Student: The target is ferredoxin-2 from Equisetum arvense: AYKVTLKTPDGDITFDVEPGERLIDIGSEKADLPLSCQAGACSTCLGKIVSGTVDQSEGSFLDDEQIEQGYVLTCIAIPESDVVIETHKEDEL

The starting nanobody is: EVQLVESGGGLVQPGGSLTLSCAASGSDFRRYLMAWYRQAPGKKRELVAGIYTDGGPVYMDSVKGRFTISRDNAKNSVYLQMNSLRAEDTAVYYCAANEVSRRSFEYWGQGTLVTVSS

Predicted starting complex, target first:
Amino acid sequence: AYKVTLKTPDGDITFDVEPGERLIDIGSEKADLPLSCQAGACSTCLGKIVSGTVDQSEGSFLDDEQIEQGYVLTCIAIPESDVVIETHKEDEL
Amino acid sequence: EVQLVESGGGLVQPGGSLTLSCAASGSDFRRYLMAWYRQAPGKKRELVAGIYTDGGPVYMDSVKGRFTISRDNAKNSVYLQMNSLRAEDTAVYYCAANEVSRRSFEYWGQGTLVTVSS
């Protein structure tokens, strides 16, 4: 399992995610996370990676430059390591 | 591909200060997210602080207010200024670079030891 830490405006939450599992499926049970399409086609779930790696290949909303800056669509992200992600980043776009 | 070399570790008394440096070699340093991790004996490696490509820092709660992360893209370097050191800060500190893409890749240095002891 991978350890996921979400740094939210209301505090940090930490939980385990099995390989291949979307982090949002567990994370949304632990905190009030912004969600809408849940298909990577909008920015409601936008976060920013502090550390670690994810597979976000299902997403289409972000361009390559935004991804390189660390932006991530949490609704479709699958951890590939332990990760730390800041949530609630939609307003930065 | 990037290679990372940490330096600046050593023995320091509680309450003291130390500056760690991480020099990167390779192309495209400006595009990497940089981070410092640490691993104390018997513990899992943990994030200490990260810094985005634009220089925006993020700190874990255990070090906030005591540590400062910074980067200098012209020198291909990232720094960790550690103040008010405590015994629990004793660890091997690792520099990490994250090449974020749709399938991210992460590079690691070999670490530098910081011992906080009287």

All structures and outcomes here come from computation, not from experiment.

The first mutant is N98L with S101K, numbering sequentially along the chain. Binder N98 hydrogen-bonds to the backbone of target G52, and S101 grazes target Q56 and I67. Is predicted binding better or worse than for the starting design, our baseline?

Tutor: Neither, it is predicted to be about the same, so the baseline stays. L98 rests against target G52 without the hydrogen bond, and K101 remains peripheral.

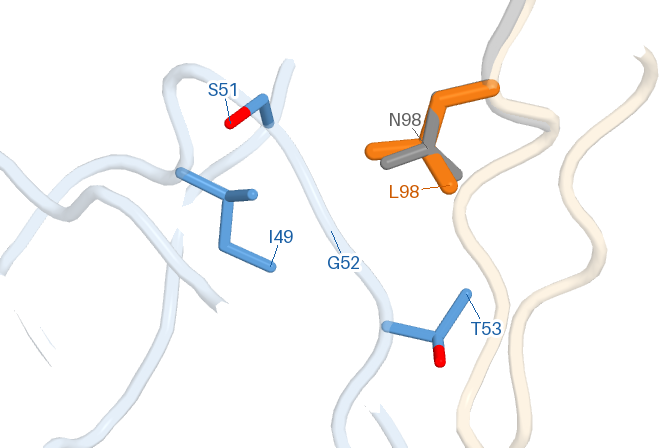
N98L is shown near target I49, S51, G52 and T53, with the old side chain gray, the new one orange and target residues blue. Throughout, dashed lines are the polar contacts of just the one model drawn; a bond that most other predictions lack is treated as absent in the text.

Student: Binder V100 sits against target I67. Would you agree or disagree that V100A makes a better binder?

Tutor: Disagree; it is predicted to be about equal and is not kept. A100 contacts target E68 and forms a backbone hydrogen bond with it, while binder N98 switches its bond from target G52 to S51.

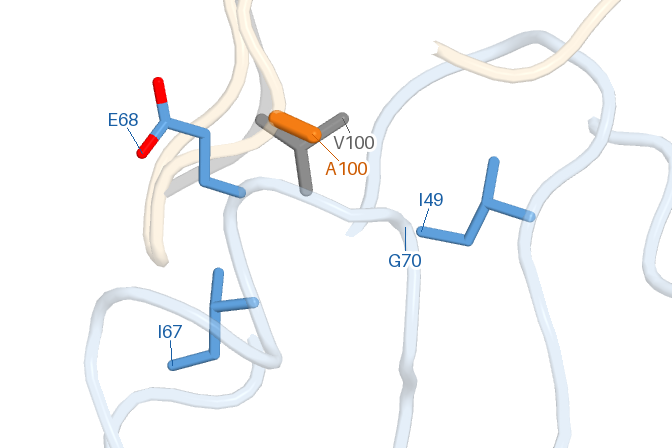
V100A is shown near target I67, E68 and G70.

Student: With N98L and V100A together, changing those same contacts with target G52 and I67, is binding preserved, improved or reduced?

Tutor: Improved, in the prediction, and this becomes the baseline. L98 meets target I49 and A100 meets E68, while binder L33 gains contact with target G70 and binder E106 bonds to target S51. The two changes may let the CDR3 loop settle in a way neither earlier mutant allows.

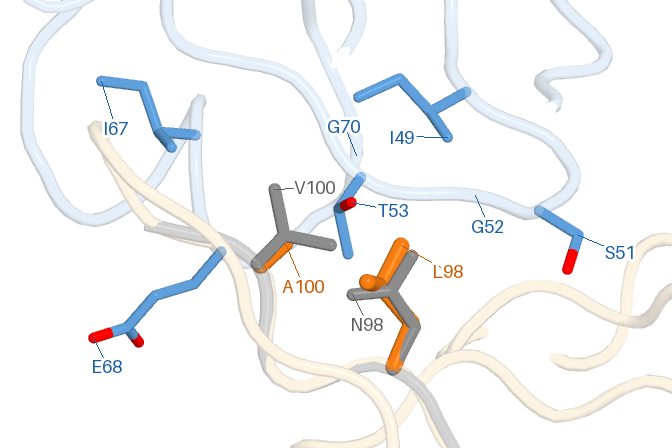
N98L and V100A are shown near target I49, G52, I67 and E68.

Student: Is Y52F with T53S and R102K deleterious? Binder Y52 hydrogen-bonds to target E86 and the K48 backbone, and binder T53 grazes target E68 and Q69. R102 bonds to several target backbone groups and forms a salt bridge with D64.

Tutor: Yes, it is predicted to be severely deleterious, with no reliable bound arrangement. Losing the tyrosine hydroxyl and arginine's branched hydrogen-bond donors could matter, but their effects cannot be separated.

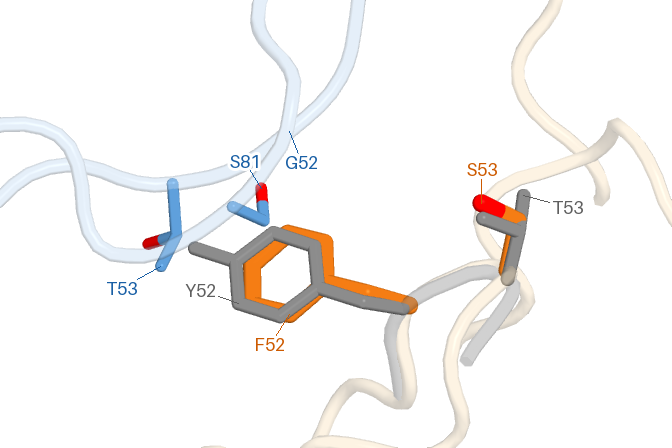
Y52F and T53S are shown near target G52, T53 and S81, with the old binder laid onto the new pose.

Student: Suppose I order R31N, E99R and E106M together. Binder R31 pairs with target E68, E99 has no stable partner, and E106 hydrogen-bonds to target S51 and G52. Better or worse?

Tutor: Better; predicted binding improves, and all three enter the baseline. R99 takes over the salt bridge to target E68, and M106 lies against target G52 and T53. Removing two negative charges near an acidic target may help, though no single mutation can take the credit.

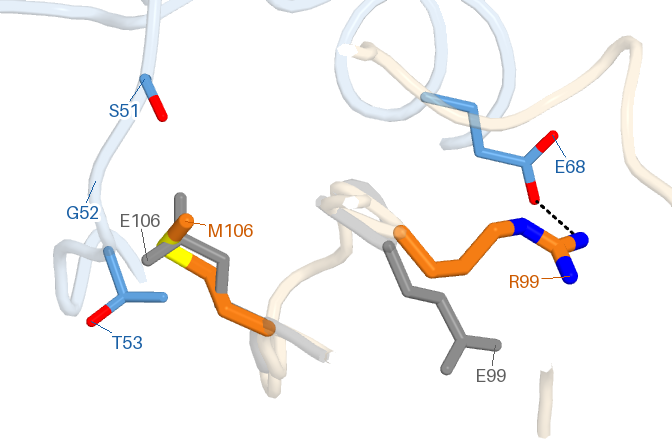
E106M and E99R are shown near target S51, G52, T53 and E68.

Student: Binder Y52 also lies against target K48, I49, V50 and E86, and R99 now pairs with target E68. Does Y52W with R99K make a better binder?

Tutor: No, it is predicted to bind worse. K99 keeps the salt bridge, but W52 loses the hydrogen bonds to target K48 and E86 and bonds to the I49 backbone instead. Tyrosine probably fits this spot more precisely.

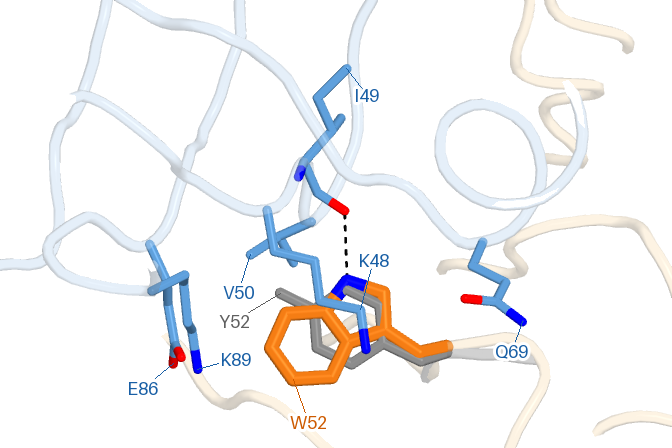
Y52W is shown near target K48, I49, V50 and E86.

Student: Binder F105 only brushes target T53. Does F105T preserve, improve or reduce binding?

Tutor: Predicted binding is preserved, and the baseline stays. T105 is just as peripheral, so the ring seems to add little to the interface.

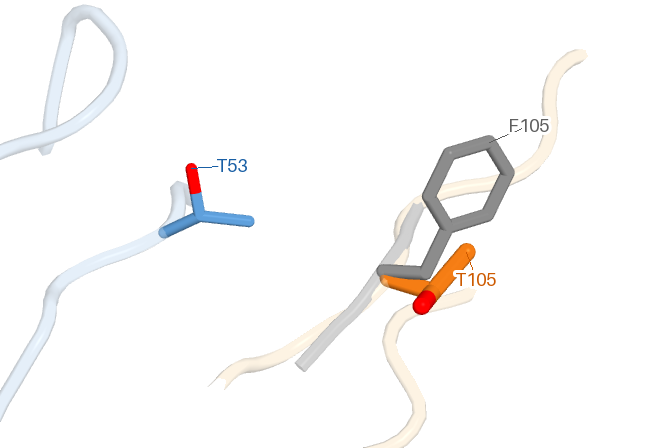
F105T is shown beside target T53.

Student: Is L98Q with S101W and M106N deleterious? Binder L98 lightly touches target I49, G52 and T53, S101 grazes target I67, and M106 covers target G52 and T53.

Tutor: Yes, strongly so in the prediction. Q98 bonds to the target G52 backbone and W101 meets I67, but N106 makes little contact, and binder Y37 and L47 lose their packing against target S51 and V50. The new contacts may come at the expense of the framework's fit.

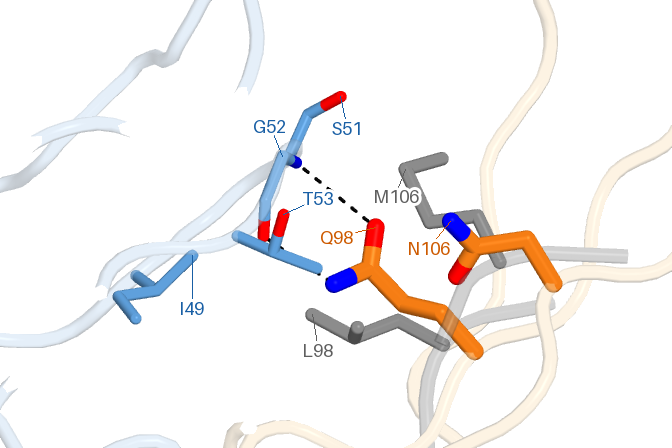
L98Q and M106N are shown near target I49, S51, G52 and T53.

Student: Would Y52D with L98H and R102V bind better or worse? Binder Y52 bonds to target K48 and E86, L98 skims target I49, and R102 engages target L62, D64 and I67.

Tutor: Far worse, according to the prediction. D52 forms a salt bridge with target K48 and H98 bonds to the G52 backbone, while V102 hardly reaches the target. Those gains probably cannot replace the broad contacts of tyrosine and arginine.

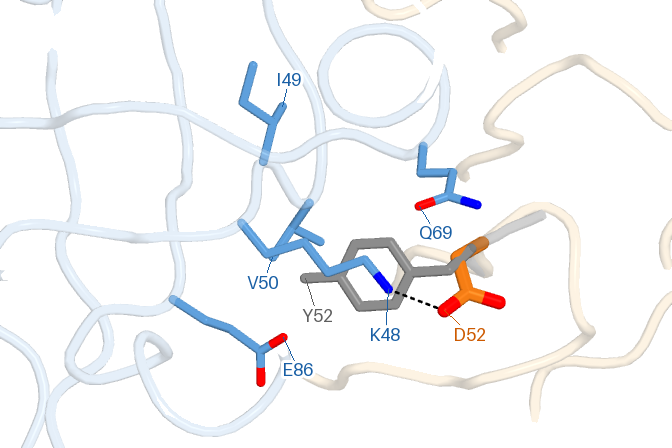
Y52D is shown near target K48, I49, V50 and E86.

Student: Binder L33 contacts target G70, A100 contacts target E68, and M106 covers target G52 and T53. Agree or disagree: L33N with A100V and M106E beats the baseline.

Tutor: Disagree; it is predicted to bind far worse. N33 and E106 bond to the target backbone at I49 and G52, and V100 meets target I67 and G70. Binder Y37, K44 and L47 all lose contacts, suggesting that the framework sits differently.

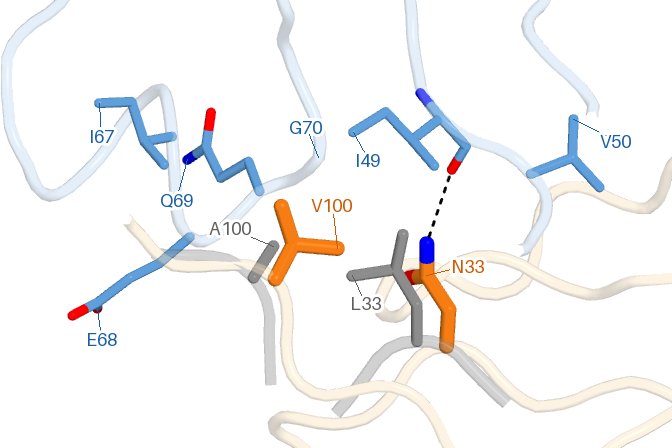
A100V and L33N are shown near target I49, I67, E68 and G70.

Student: Binder R103, in CDR3, has no lasting contact with the target. Is binding preserved, improved or reduced by R103P?

Tutor: Slightly improved in the prediction, so P103 joins the baseline. It has no target partner either, while neighboring R102 gains a bond to the target Q56 backbone and loses its salt bridge with D64. Proline may stiffen the loop, but the contacts do not clearly explain the gain.

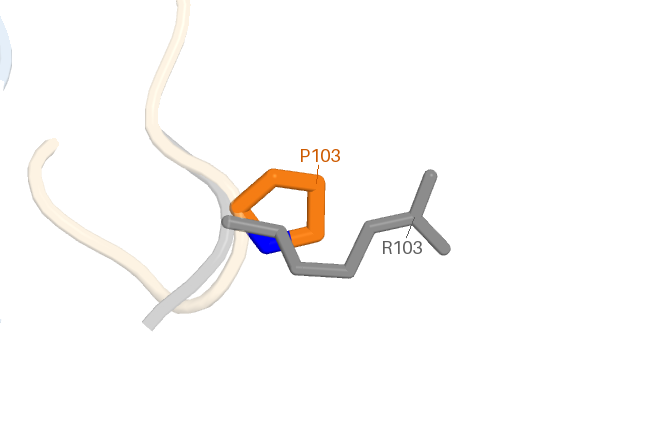
R103P is shown with no target residue close enough to draw.

Student: Is L98Y with S101Y deleterious? Binder L98 still only skims target I49, G52 and T53, and S101 grazes target I67.

Tutor: Yes, predicted binding falls sharply. Y98 bonds to target G52 and Y101 to target D64, and both add packing, yet binder K44, L47 and M60 lose contacts. The added bulk may lever the framework away.

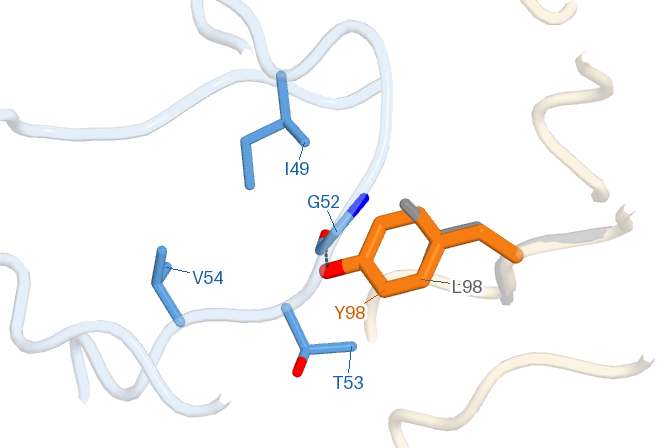
L98Y is shown near target I49, G52, T53 and V54.

Student: What about ordering L33N alone? This CDR1 leucine lightly touches target I49, V50 and E68 through G70. Better or worse?

Tutor: Worse; predicted binding drops. N33 bonds to the target Q69 backbone, but binder Y52 loses its bond to target K48 and its packing against I49. Leucine may help hold that tyrosine in place.

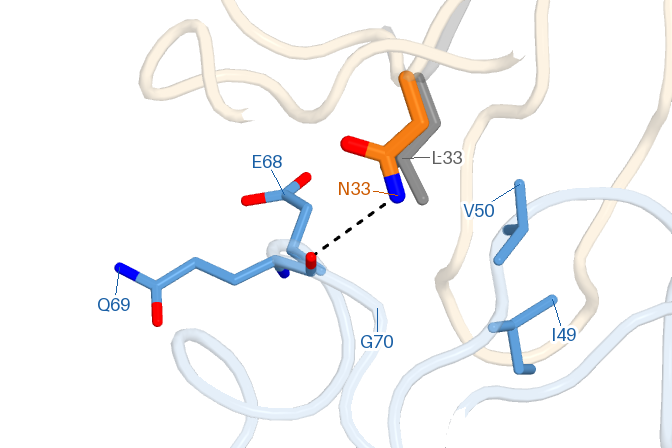
L33N is shown near target I49, V50, Q69 and G70.

Student: Take the claim that L98Y alone, replacing those light contacts with target I49, G52 and T53, makes a better binder. Do you agree?

Tutor: I disagree; it is predicted to bind far worse. Y98 presses against target I49 and S51 and bonds to the I49 backbone, while binder K44, Y52 and A100 lose contacts. This mutation suffices for a large drop, probably because the ring is too big for the site.

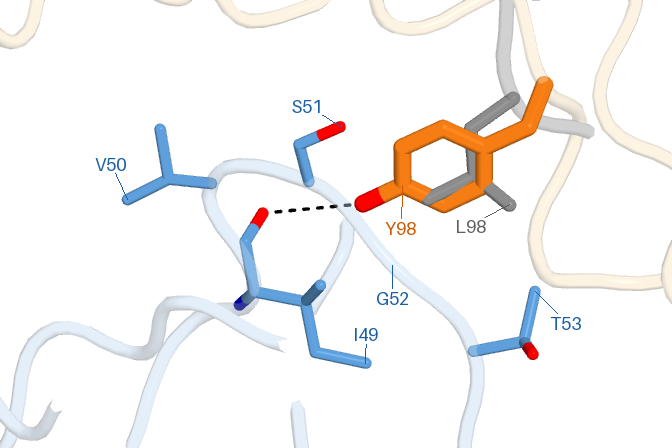
L98Y is shown near target I49, S51 and G52.

Student: Binder V58 nestles against target K7, V50 and E86, R99 now only grazes target E68, and F105 has no stable partner. What happens to binding with V58F, R99Y and F105N?

Tutor: It is predicted to be greatly reduced, and no dependable pose emerges. Crowding at position 58 is plausible, though the other mutations may contribute.

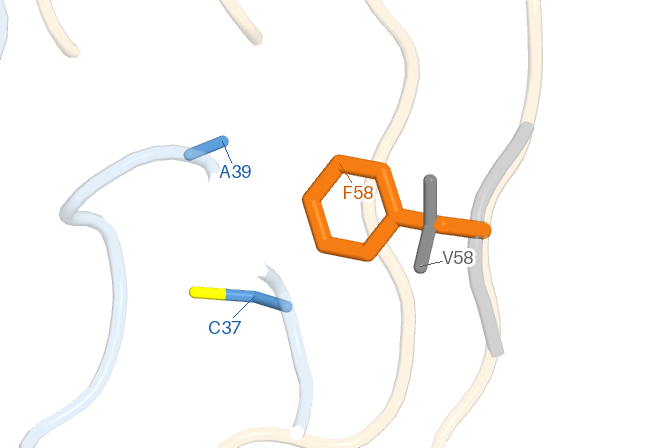
V58F is shown near target C37 and A39, with the old binder laid onto the new pose.

Student: Is A100V with M106E deleterious? Binder A100 rests on target E68, and M106 on target G52 and T53.

Tutor: Yes, the predicted loss is large. V100 shifts to target I67, E106 finds no steady partner, and binder Y37, K44 and L47 again lose contacts. Extra bulk at 100, negative charge at 106, or both may unseat the binder.

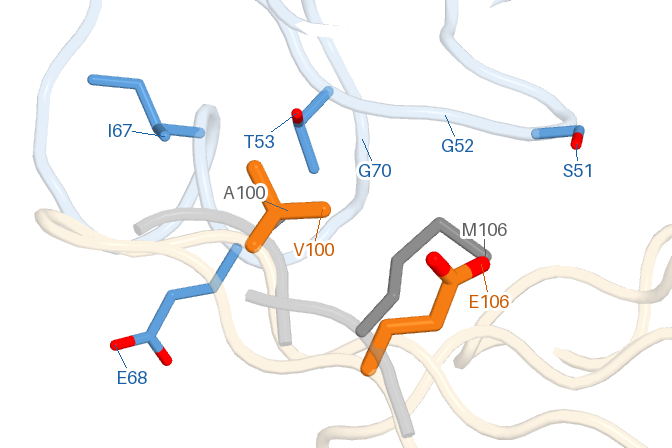
A100V and M106E are shown near target G52, T53, I67 and E68.

Student: Binder T53 brushes target E68 and Q69, and P103 has no stable contact. Would T53S with P103K bind better or worse?

Tutor: Worse, as predicted. Neither new residue engages the target steadily. Binder R102 trades bonds to target Q56 and G59 for L62 and D64, and binder S104 leaves target T53. An indirect effect on loop shape is possible, but the cause is unclear.

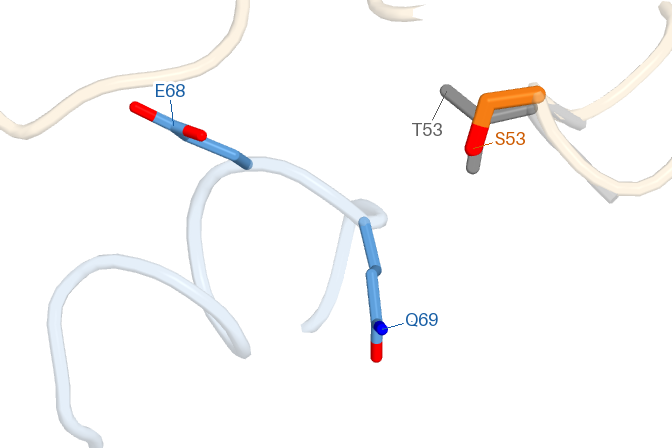
Binder T53S is shown near target E68 and Q69.

Student: Binder L33 skims the target around I49 and G70, and V58 sits against target K7, V50 and E86. Agree or disagree that L33Y with V58Y is better?

Tutor: Disagree; predicted binding is far worse, and the binder cannot be placed with confidence. Either ring might overfill its space.

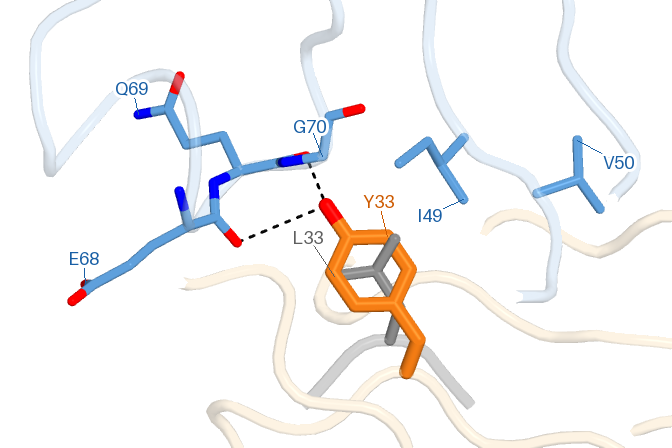
L33Y is shown near target I49, V50, Q69 and G70.

Student: Binder R99 makes only glancing contact with target E68. Is binding preserved, improved or reduced by R99A?

Tutor: Preserved in the prediction, and the baseline stays. A99 has no target partner, so arginine seems dispensable here. Binder K44 loses its salt bridge and M106 its packing, which cautions against treating either contact as essential.

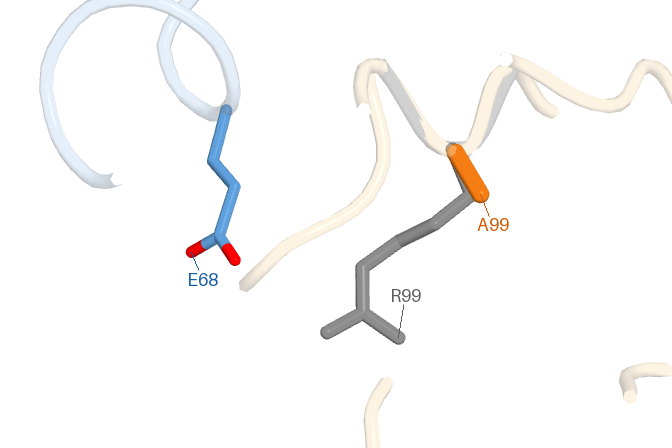
R99A is shown beside target E68.

Student: Which design is best overall?

Tutor: The one carrying R31N, N98L, E99R, V100A, R103P and E106M. It is predicted to bind far better than the start, with a confidently modelled interface: EVQLVESGGGLVQPGGSLTLSCAASGSDFRNYLMAWYRQAPGKKRELVAGIYTDGGPVYMDSVKGRFTISRDNAKNSVYLQMNSLRAEDTAVYYCAALRASRPSFMYWGQGTLVTVSS

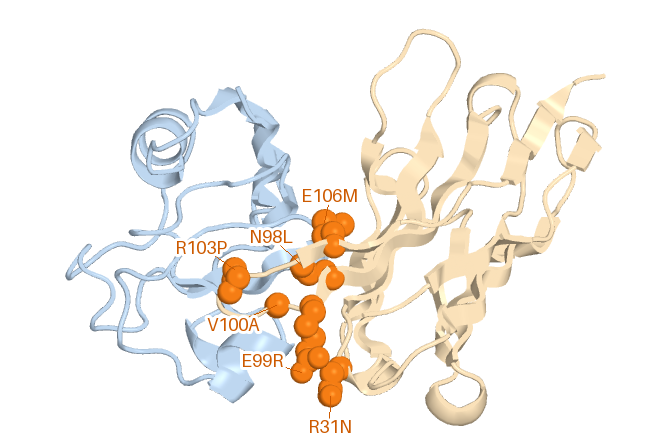
The final complex is shown with the target pale blue, the binder pale orange and side chains that differ from the start as orange spheres.

Student: What does this target want from a binder?

Tutor: The predictions favor a close fit around target I49, V50 and S51, supplied by binder Y37, L47, Y52 and V58. Tyrosine suits position 52, where it combines packing with hydrogen bonds to target K48 and E86. In CDR3, R102 reaches the target backbone at Q56 and G59 and lies against I67. Every mutant replacing binder Y52, V58 or R102 fares worse, although each also carries other mutations.

They also favor modest nonpolar side chains on the binder: leucine at 33, leucine at 98 paired with alanine at 100, and probably methionine over glutamate at 106. Proline at 103 helps slightly, while 99 and 105 tolerate smaller residues. They argue against tyrosine at 98, asparagine at 33 and probably aromatic rings at 58, and more generally against adding a hydrogen bond or a bulky contact that disturbs the fit elsewhere.